The target is L-dopachrome isomerase from Lentisphaerota.

Target sequence: MPLVKVETSVSCDAALKEKIIKALSRICAEETGKPERYVAVVFENDAMISFGGELCSGAWVEVRGIGGLDGKVNQKISHAVCTLLNKELGIATSNIYINFTNVAASDWGCNGTTFG

Starting antibody Fv (each chain numbered sequentially, with H: and L: marking its residues and target residues left unprefixed): VH: EVQLLESGGGLVQPGGSLRLSCAASGFTFYLFEMSWVRQAPGKGLEWVSSIFLIRGSTYYADSVKGRFTISRDNSKNTLYLQMNSLRAEDTAVYYCARGALFDGNSPDNGPVWGQGTTVTVSS VL: QAVLTQPASLSASPGASASLTCTLRSGINVGKNNIYWYQQKPGSPPQYLLRYYTDSNKQQGSGVPSRFSGSKDASANAGILLISGLQSEDEADYYCMIEHNHRDVFGGGTKLTVL

Predicted complex (target, then binder):
Amino acid sequence: MPLVKVETSVSCDAALKEKIIKALSRICAEETGKPERYVAVVFENDAMISFGGELCSGAWVEVRGIGGLDGKVNQKISHAVCTLLNKELGIATSNIYINFTNVAASDWGCNGTTFG
Amino acid sequence: EVQLLESGGGLVQPGGSLRLSCAASGFTFYLFEMSWVRQAPGKGLEWVSSIFLIRGSTYYADSVKGRFTISRDNSKNTLYLQMNSLRAEDTAVYYCARGALFDGNSPDNGPVWGQGTTVTVSS
Amino acid sequence: QAVLTQPASLSASPGASASLTCTLRSGINVGKNNIYWYQQKPGSPPQYLLRYYTDSNKQQGSGVPSRFSGSKDASANAGILLISGLQSEDEADYYCMIEHNHRDVFGGGTKLTVL
């Protein structure tokens, strides 16, 4: 069960958000090898972001999953996500932070219950 | 241990109906995608239908779409296949299958098959 | 055009290795698909052998001997099931499967003969 959540300072219309959400969903599925129907994506724009104490054009990304996030997978996701956000939003890749978290199945809820 | 036990097969005339059941035990049923796969005499494996846990999405092979309905009752750990408008080409052994759970590392969360139940559609 | 293509039969000697191929249709990339392998003996249901995505993302079925392994041949766009140290009990039908467009798609199966 993977999640990708993006917060960015860049303003996005609905069409651009949909394009990015679909791309993030495919990246997550392809790099984790998990079926895309398990992937959730959240995208939020117009955030105020600072990096190194300075307001900037940037993004904060959270990637979570019930296992399957190891160093090699995480490097590939980081590369693909940074490339996408740079291409579509013009954000310098040095202004993108990505946090990866493996979650226990009991800590992931769905449909009124947990996976654990 | 993980077990899937199919029932409800039998002999039926073309145009008839059958309801297959699959009783599941030894695992947390509602966490898994469940499927029906069939095998006609002397033939290979043919996927029939799947039901996904999240949103309850259902998917069907083109050969059965509109005639078959997959469902599940999580309180009874049971998967169902309602088969209507049966045809001779639906004659097969029907297997209940549990899909993999992608939790990273557990070999116990891989696919599992039942023993099958035989459906014969003949005049 | 079939989504998955397997040779109908394959023969190999006891103690040798057999390499069973599962070729994906042009337009479906083997590198982006989990390849599932199943063994079926006459009169029995299929049994799960293994899943292969990458060397670091794979799963051996419970109780399946390590002489069964999965891999991919990117140049041939194919999944590979390797069975080393062939034994007479390995004689069976072998099916590959992928999930494609929310559907499970099986290959036609390969009958492995050990002689």

None of these binders has been made or assayed, and all structures and effects on binding are predictions.

## Mutant 1: H:F52Q and H:I54F

Together, H:F52Q and H:I54F are predicted to diminish binding, so the starting design remains the current lead. In its CDR-H2, H:Phe52 rests against Arg37 of the target and H:Ile54 against Met1. The mutant cannot be placed reliably on the target, so its contacts offer no explanation. Losing the aromatic ring beside Arg37 and crowding Met1 are both possible causes.

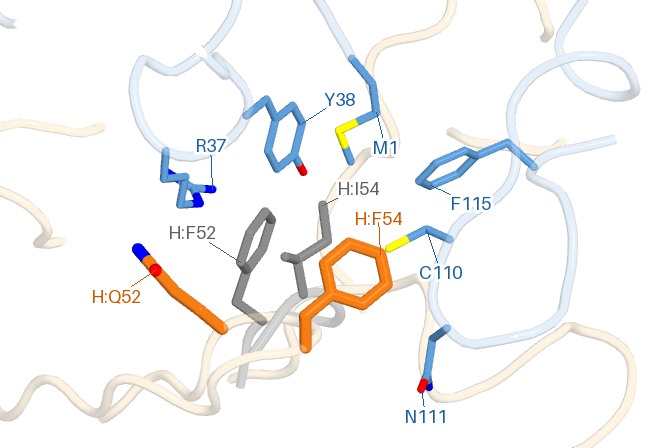
H:F52Q and H:I54F, with old side chains in gray, new ones in orange, and target residues including Met1, Arg37 and Tyr38 in blue. Only one of the repeated predictions is pictured each time, with dashes for its possible hydrogen bonds; a bond that most other predictions lack is treated as absent in the text.

## Mutant 2: H:L53F and L:E99D

With H:L53F and L:E99D, predicted affinity is higher, and this mutant becomes the current lead. H:Leu53 in CDR-H2 contacts only Phe115, whereas phenylalanine also reaches Tyr38 and Cys110. In CDR-L3, the shorter L:Asp99 keeps the salt bridge to Arg37. Elsewhere, H:Leu31 gains contact with Thr113, and H:Phe102 with Tyr38. Fuller packing of an aromatic patch is the likely benefit, though neither substitution is assessed alone.

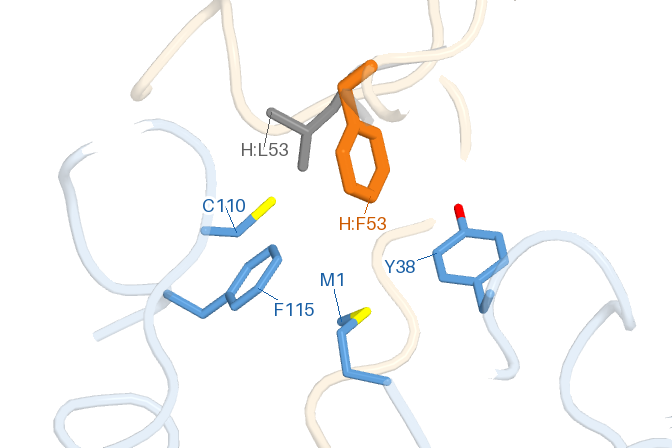
H:L53F with target residues Met1, Tyr38, Cys110 and Phe115.

## Mutant 3: H:Y59F

H:Y59F is predicted to be neutral and is not carried forward. This CDR-H2 position only grazes Arg37 with either ring, which suggests that the tyrosine hydroxyl contributes little to the interface.

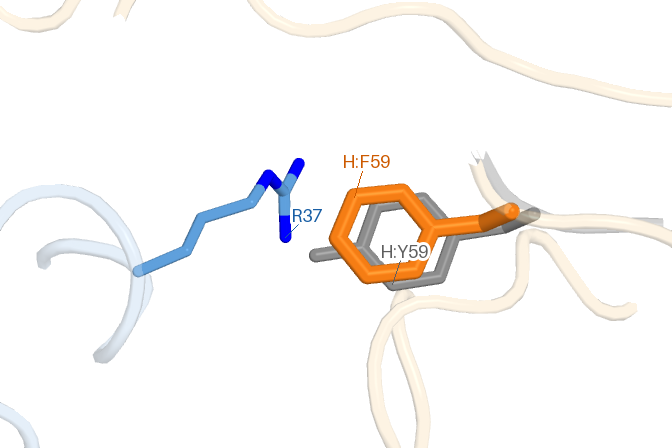
H:Y59F with target residue Arg37.

## Mutant 4: H:D103G

H:D103G leaves predicted affinity about the same, and the current lead keeps its aspartate. Both residues make only marginal contact with Ile66 from CDR-H3, although H:Phe53 picks up Met1 in the mutant. The carboxylate appears dispensable here.

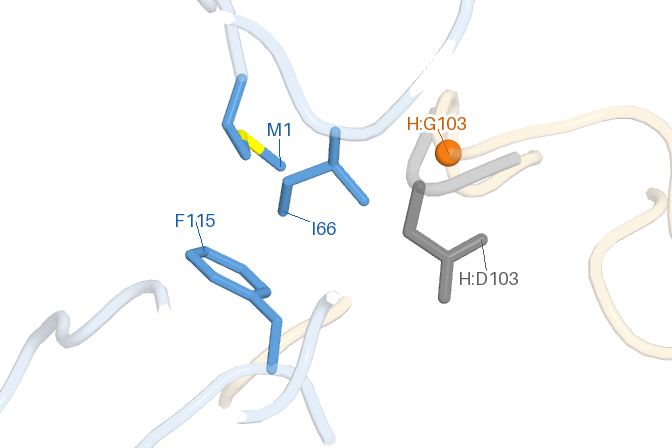
H:D103G with target residues Met1, Ile66 and Phe115.

## Mutant 5: H:E33Q

H:E33Q is computed to be unfavorable and is dropped. H:Glu33 in CDR-H1 forms a salt bridge with Arg37, while glutamine, similar in size but uncharged, offers only a hydrogen bond. H:Leu31 also loses Thr113, and H:Phe53 gains Met1. The comparison suggests that the negative charge matters beyond simple hydrogen bonding to the arginine.

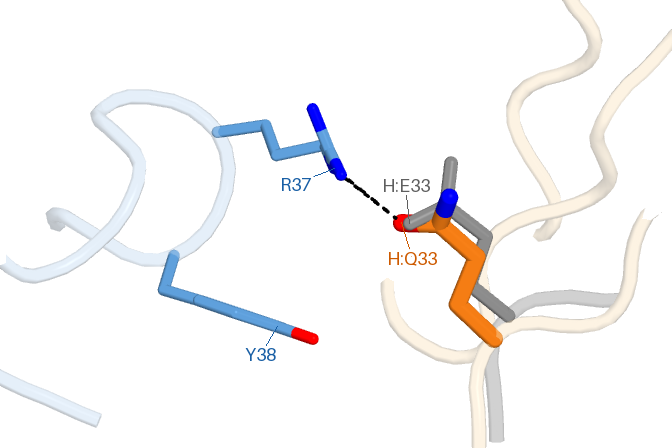
H:E33Q with target residues Arg37 and Tyr38.

## Mutant 6: H:Y30S

H:Y30S is predicted to boost binding greatly and joins the current lead. H:Tyr30 in CDR-H1 lies against Thr113. Serine gives up that contact, but its backbone hydrogen-bonds to Asn111, and the neighboring H:Leu31 now reaches Cys110. Since the new bond comes from the main chain, the gain probably reflects how the loop settles once the ring is gone.

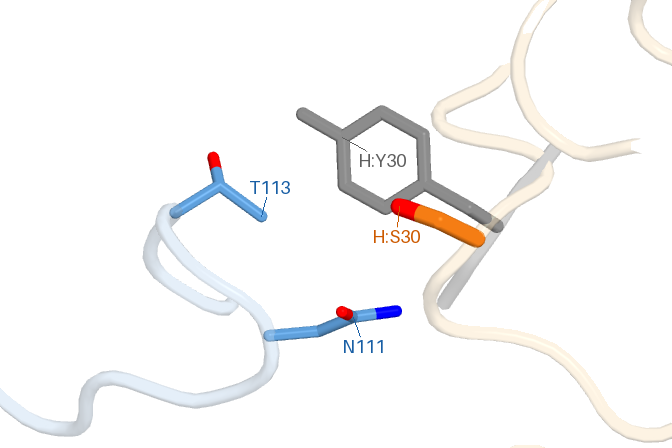
H:Y30S with target residues Asn111 and Thr113.

## Mutant 7: H:N105V and L:N57Y

Combining H:N105V with L:N57Y gives a much poorer predicted binder than the current lead, and neither is kept. Position H:105 has no persistent target contact before or after. In CDR-L2, L:Asn57 hydrogen-bonds to the Thr32 backbone, whereas tyrosine leans on Gly68 instead.

The hydrogen bonds from the H:Ser30 backbone to Asn111 and from the H:Ala100 backbone to Tyr38 also disappear, as does the salt bridge between L:Lys32 and Glu30. Such scattered losses suggest that the bulky tyrosine shifts the whole Fv, although valine could also alter the shape of CDR-H3.

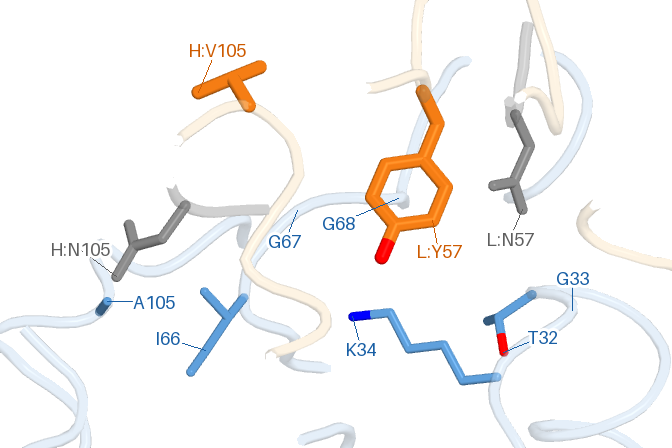
L:N57Y and H:N105V with target residues including Thr32, Lys34, Ile66 and Gly68.

## Mutant 8: H:E33D and H:N105D

The pair H:E33D and H:N105D has little effect on predicted binding, so the current lead stands. H:Asp33 preserves the salt bridge to Arg37 and adds a hydrogen bond to Tyr38, while H:105 still has no lasting partner. H:Ile54 gains contact with Tyr38, but H:Phe52 and H:Phe102 lose it, and H:Phe53 loses Cys110. With the charge at H:33 retained, these gains and losses seem to cancel.

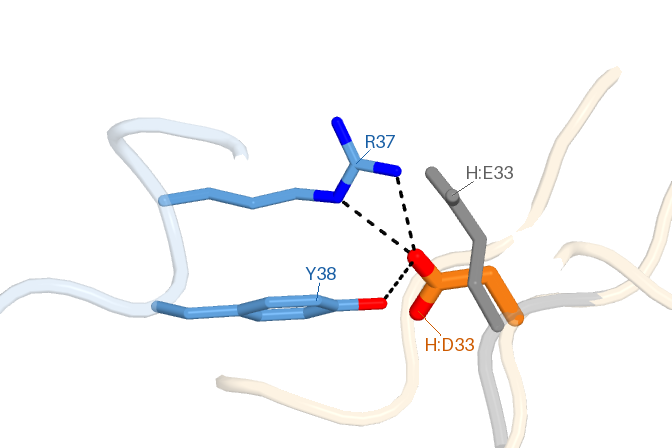
H:E33D with target residues Arg37 and Tyr38.

## Mutant 9: H:L31H and H:F52R

H:L31H with H:F52R is predicted to be strongly deleterious, and both are discarded. Histidine keeps the leucine's contacts with Thr113 and Phe115 but misses Cys110. H:Phe52 lies against Arg37 and Tyr38, whereas arginine loses Tyr38 and brings its positive charge close to Arg37. H:Glu33 gains packing against Arg37, but the H:Ser30 bond to Asn111 is lost. Charge repulsion and a poorer fit of CDR-H1 may both contribute.

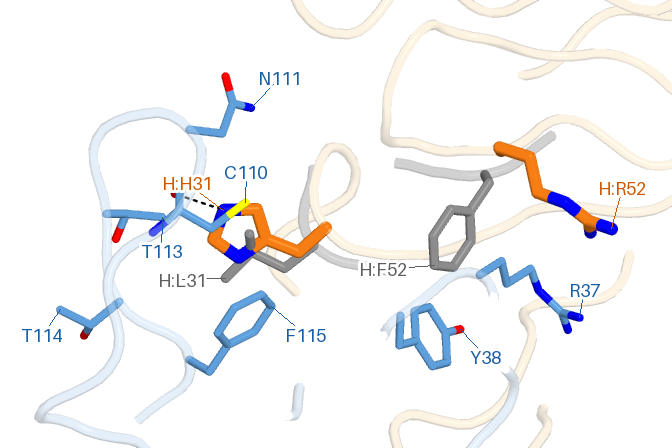
H:L31H and H:F52R with target residues including Arg37, Tyr38, Cys110, Thr113 and Phe115.

## Mutant 10: H:S30R and H:E33D

For H:S30R with H:E33D, predicted affinity is essentially unchanged, and the current lead is retained. H:Arg30 keeps the main-chain bond to Asn111, adds a bond to that residue's backbone, and lies along Asn111 and Thr113. H:Asp33 again pairs with Arg37 and bonds to Tyr38. H:Ile54 gains Tyr38, while H:Phe52 and H:Ala100 lose it and H:Phe53 loses Cys110.

A long side chain can therefore fit at H:30, at least in this pairing. What serine and arginine share, and tyrosine lacks, is the backbone bond to Asn111.

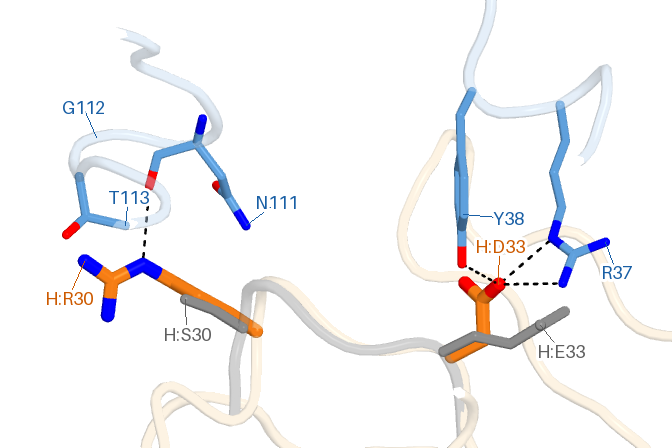
H:S30R and H:E33D with target residues including Arg37, Tyr38, Asn111 and Thr113.

## Mutant 11: H:E33R and H:F102E

When H:E33R and H:F102E are combined, predicted affinity is lower, and neither is adopted. Arginine at H:33 replaces the salt bridge with a like charge against Arg37. H:Phe102 in CDR-H3 covers Lys34, Pro35 and Tyr38 and shares a main-chain hydrogen bond with Met1. Glutamate packs only against Pro35, with its backbone bonding to Lys34.

Nearby contacts rearrange: H:Phe53 trades Phe115 for Asn111, and Tyr38 engages H:Leu31 and H:Leu101 in place of H:Ala100. Repulsion and lost aromatic packing are both plausible costs, and this mutant does not separate them.

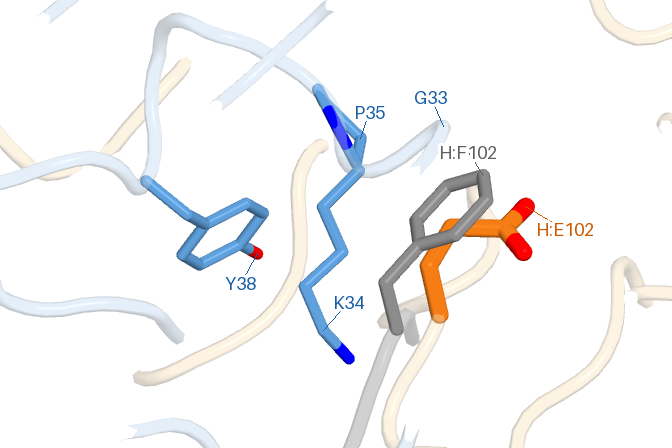
H:F102E with target residues Gly33, Lys34, Pro35 and Tyr38.

## Mutant 12: H:F53K and L:K32H

H:F53K and L:K32H together are predicted to diminish binding sharply and are set aside. The H:Phe53 ring sits among Tyr38, Cys110 and Phe115, but lysine merely brushes Cys110 and Asn111. In CDR-L1, L:His32 still touches Glu30 but lacks the lysine's salt bridge.

H:Ser30 also loses Asn111, H:Leu31 loses Cys110 and H:Phe52 loses Tyr38. New contacts from H:Glu33 to Arg37 and Tyr38 apparently cannot offset the loss of both hydrophobic packing and a charge pair.

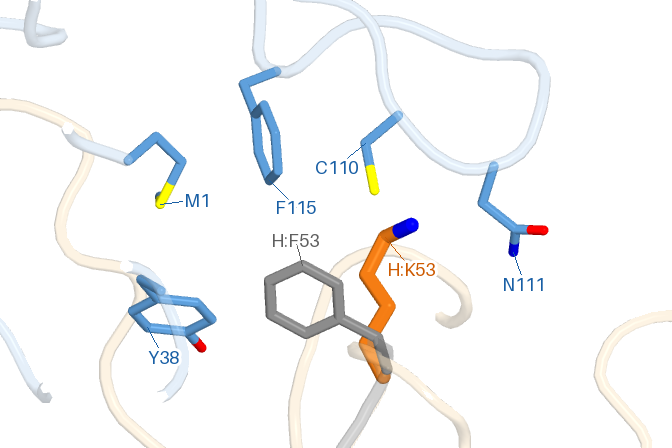
H:F53K with target residues including Tyr38, Cys110, Asn111 and Phe115.

## Mutant 13: L:D99N

L:D99N yields a poorer predicted binder, so the current lead keeps L:Asp99. The salt bridge to Arg37 becomes a hydrogen bond, and no other contact changes. As at H:33, an amide falls short of the matching acid, which points to charge as the important feature.

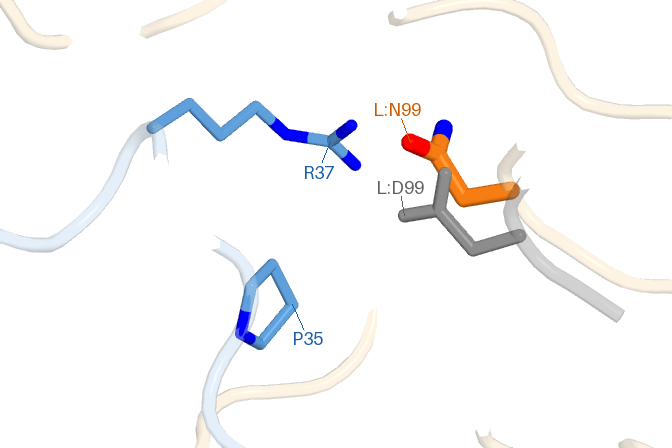
L:D99N with target residues Pro35 and Arg37.

## Mutant 14: H:D103T and L:H102N

The combination of H:D103T and L:H102N is computed to be favorable, and both enter the current lead. In the preceding lead H:Asp103 rests on Ile66, and threonine extends that contact to Phe115, plausibly because its methyl group suits this nonpolar surface. In CDR-L3, L:His102 hardly reaches Arg37, whereas asparagine hydrogen-bonds to it. Either substitution, or both, could account for the gain.

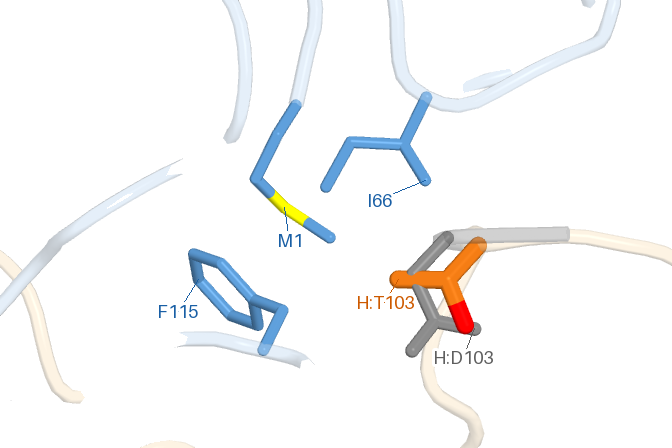
H:D103T with target residues Met1, Ile66 and Phe115.

## Mutant 15: L:Y53E

L:Y53E is predicted to be deleterious and is not kept. L:Tyr53 in CDR-L2 lies over Gly33 and hydrogen-bonds to the Glu30 backbone, while glutamate only skims Gly33. The bond from L:Asn57 to Thr32 and the contact between H:Leu101 and Met1 are lost as well. Tyrosine probably suits this exposed main chain because it supplies a flat ring and a hydrogen-bond donor, both of which glutamate lacks.

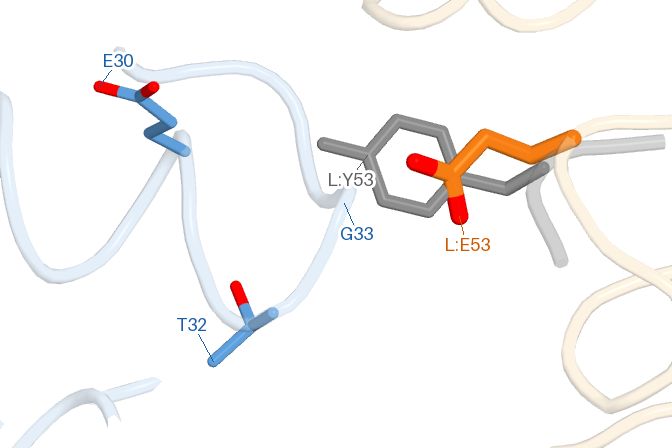
L:Y53E with target residues Glu30, Thr32 and Gly33.

## The final design and what the target favors

Mutant 14 is the best design overall and a far better predicted binder than the start, with a confidently modelled interface. It carries H:Y30S, H:L53F, H:D103T, L:E99D and L:H102N.

Final sequence: VH: EVQLLESGGGLVQPGGSLRLSCAASGFTFSLFEMSWVRQAPGKGLEWVSSIFFIRGSTYYADSVKGRFTISRDNSKNTLYLQMNSLRAEDTAVYYCARGALFTGNSPDNGPVWGQGTTVTVSS VL: QAVLTQPASLSASPGASASLTCTLRSGINVGKNNIYWYQQKPGSPPQYLLRYYTDSNKQQGSGVPSRFSGSKDASANAGILLISGLQSEDEADYYCMIDHNNRDVFGGGTKLTVL

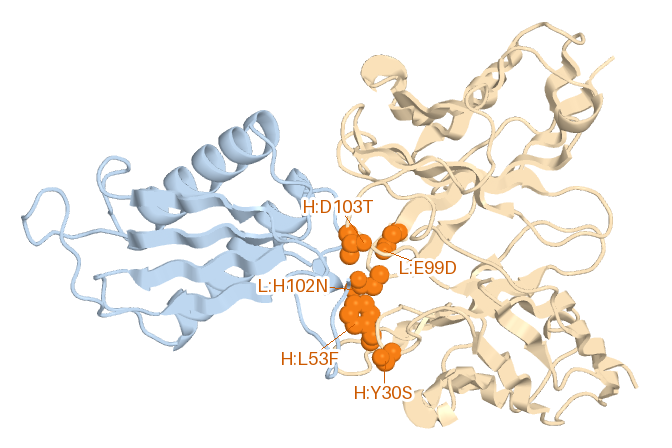
The final complex, with the target in pale blue, the binder in pale orange and the side chains that differ from the start as orange spheres.

The predictions favor negative charge around Arg37. Acids at H:33 and L:99 form the salt bridges, with a hydrogen bond from L:Asn102 alongside. Either acid can make the bridge, but the amides tried at these positions lower predicted affinity, as do the mutants that place arginine at H:33 or H:52.

They also favor nonpolar packing across Pro35, Tyr38, Cys110 and Phe115, supplied by phenylalanines at H:52, H:53 and H:102 and leucines at H:31 and H:101. H:Thr103 extends this surface to Ile66. Every mutant that replaces one of those phenylalanines with a polar or charged residue is a poorer predicted binder, though each carries a second substitution. At H:30, the preference is for a residue that lets the backbone reach Asn111, such as serine, over tyrosine.

Along the target stretch from Glu30 to Gly33, the favored light chain pairs L:Lys32 with Glu30 and bonds to the target backbone through L:Asn34, L:Tyr53 and L:Asn57. The predictions argue against glutamate at L:53 and, from paired substitutions only, against tyrosine at L:57 and histidine at L:32.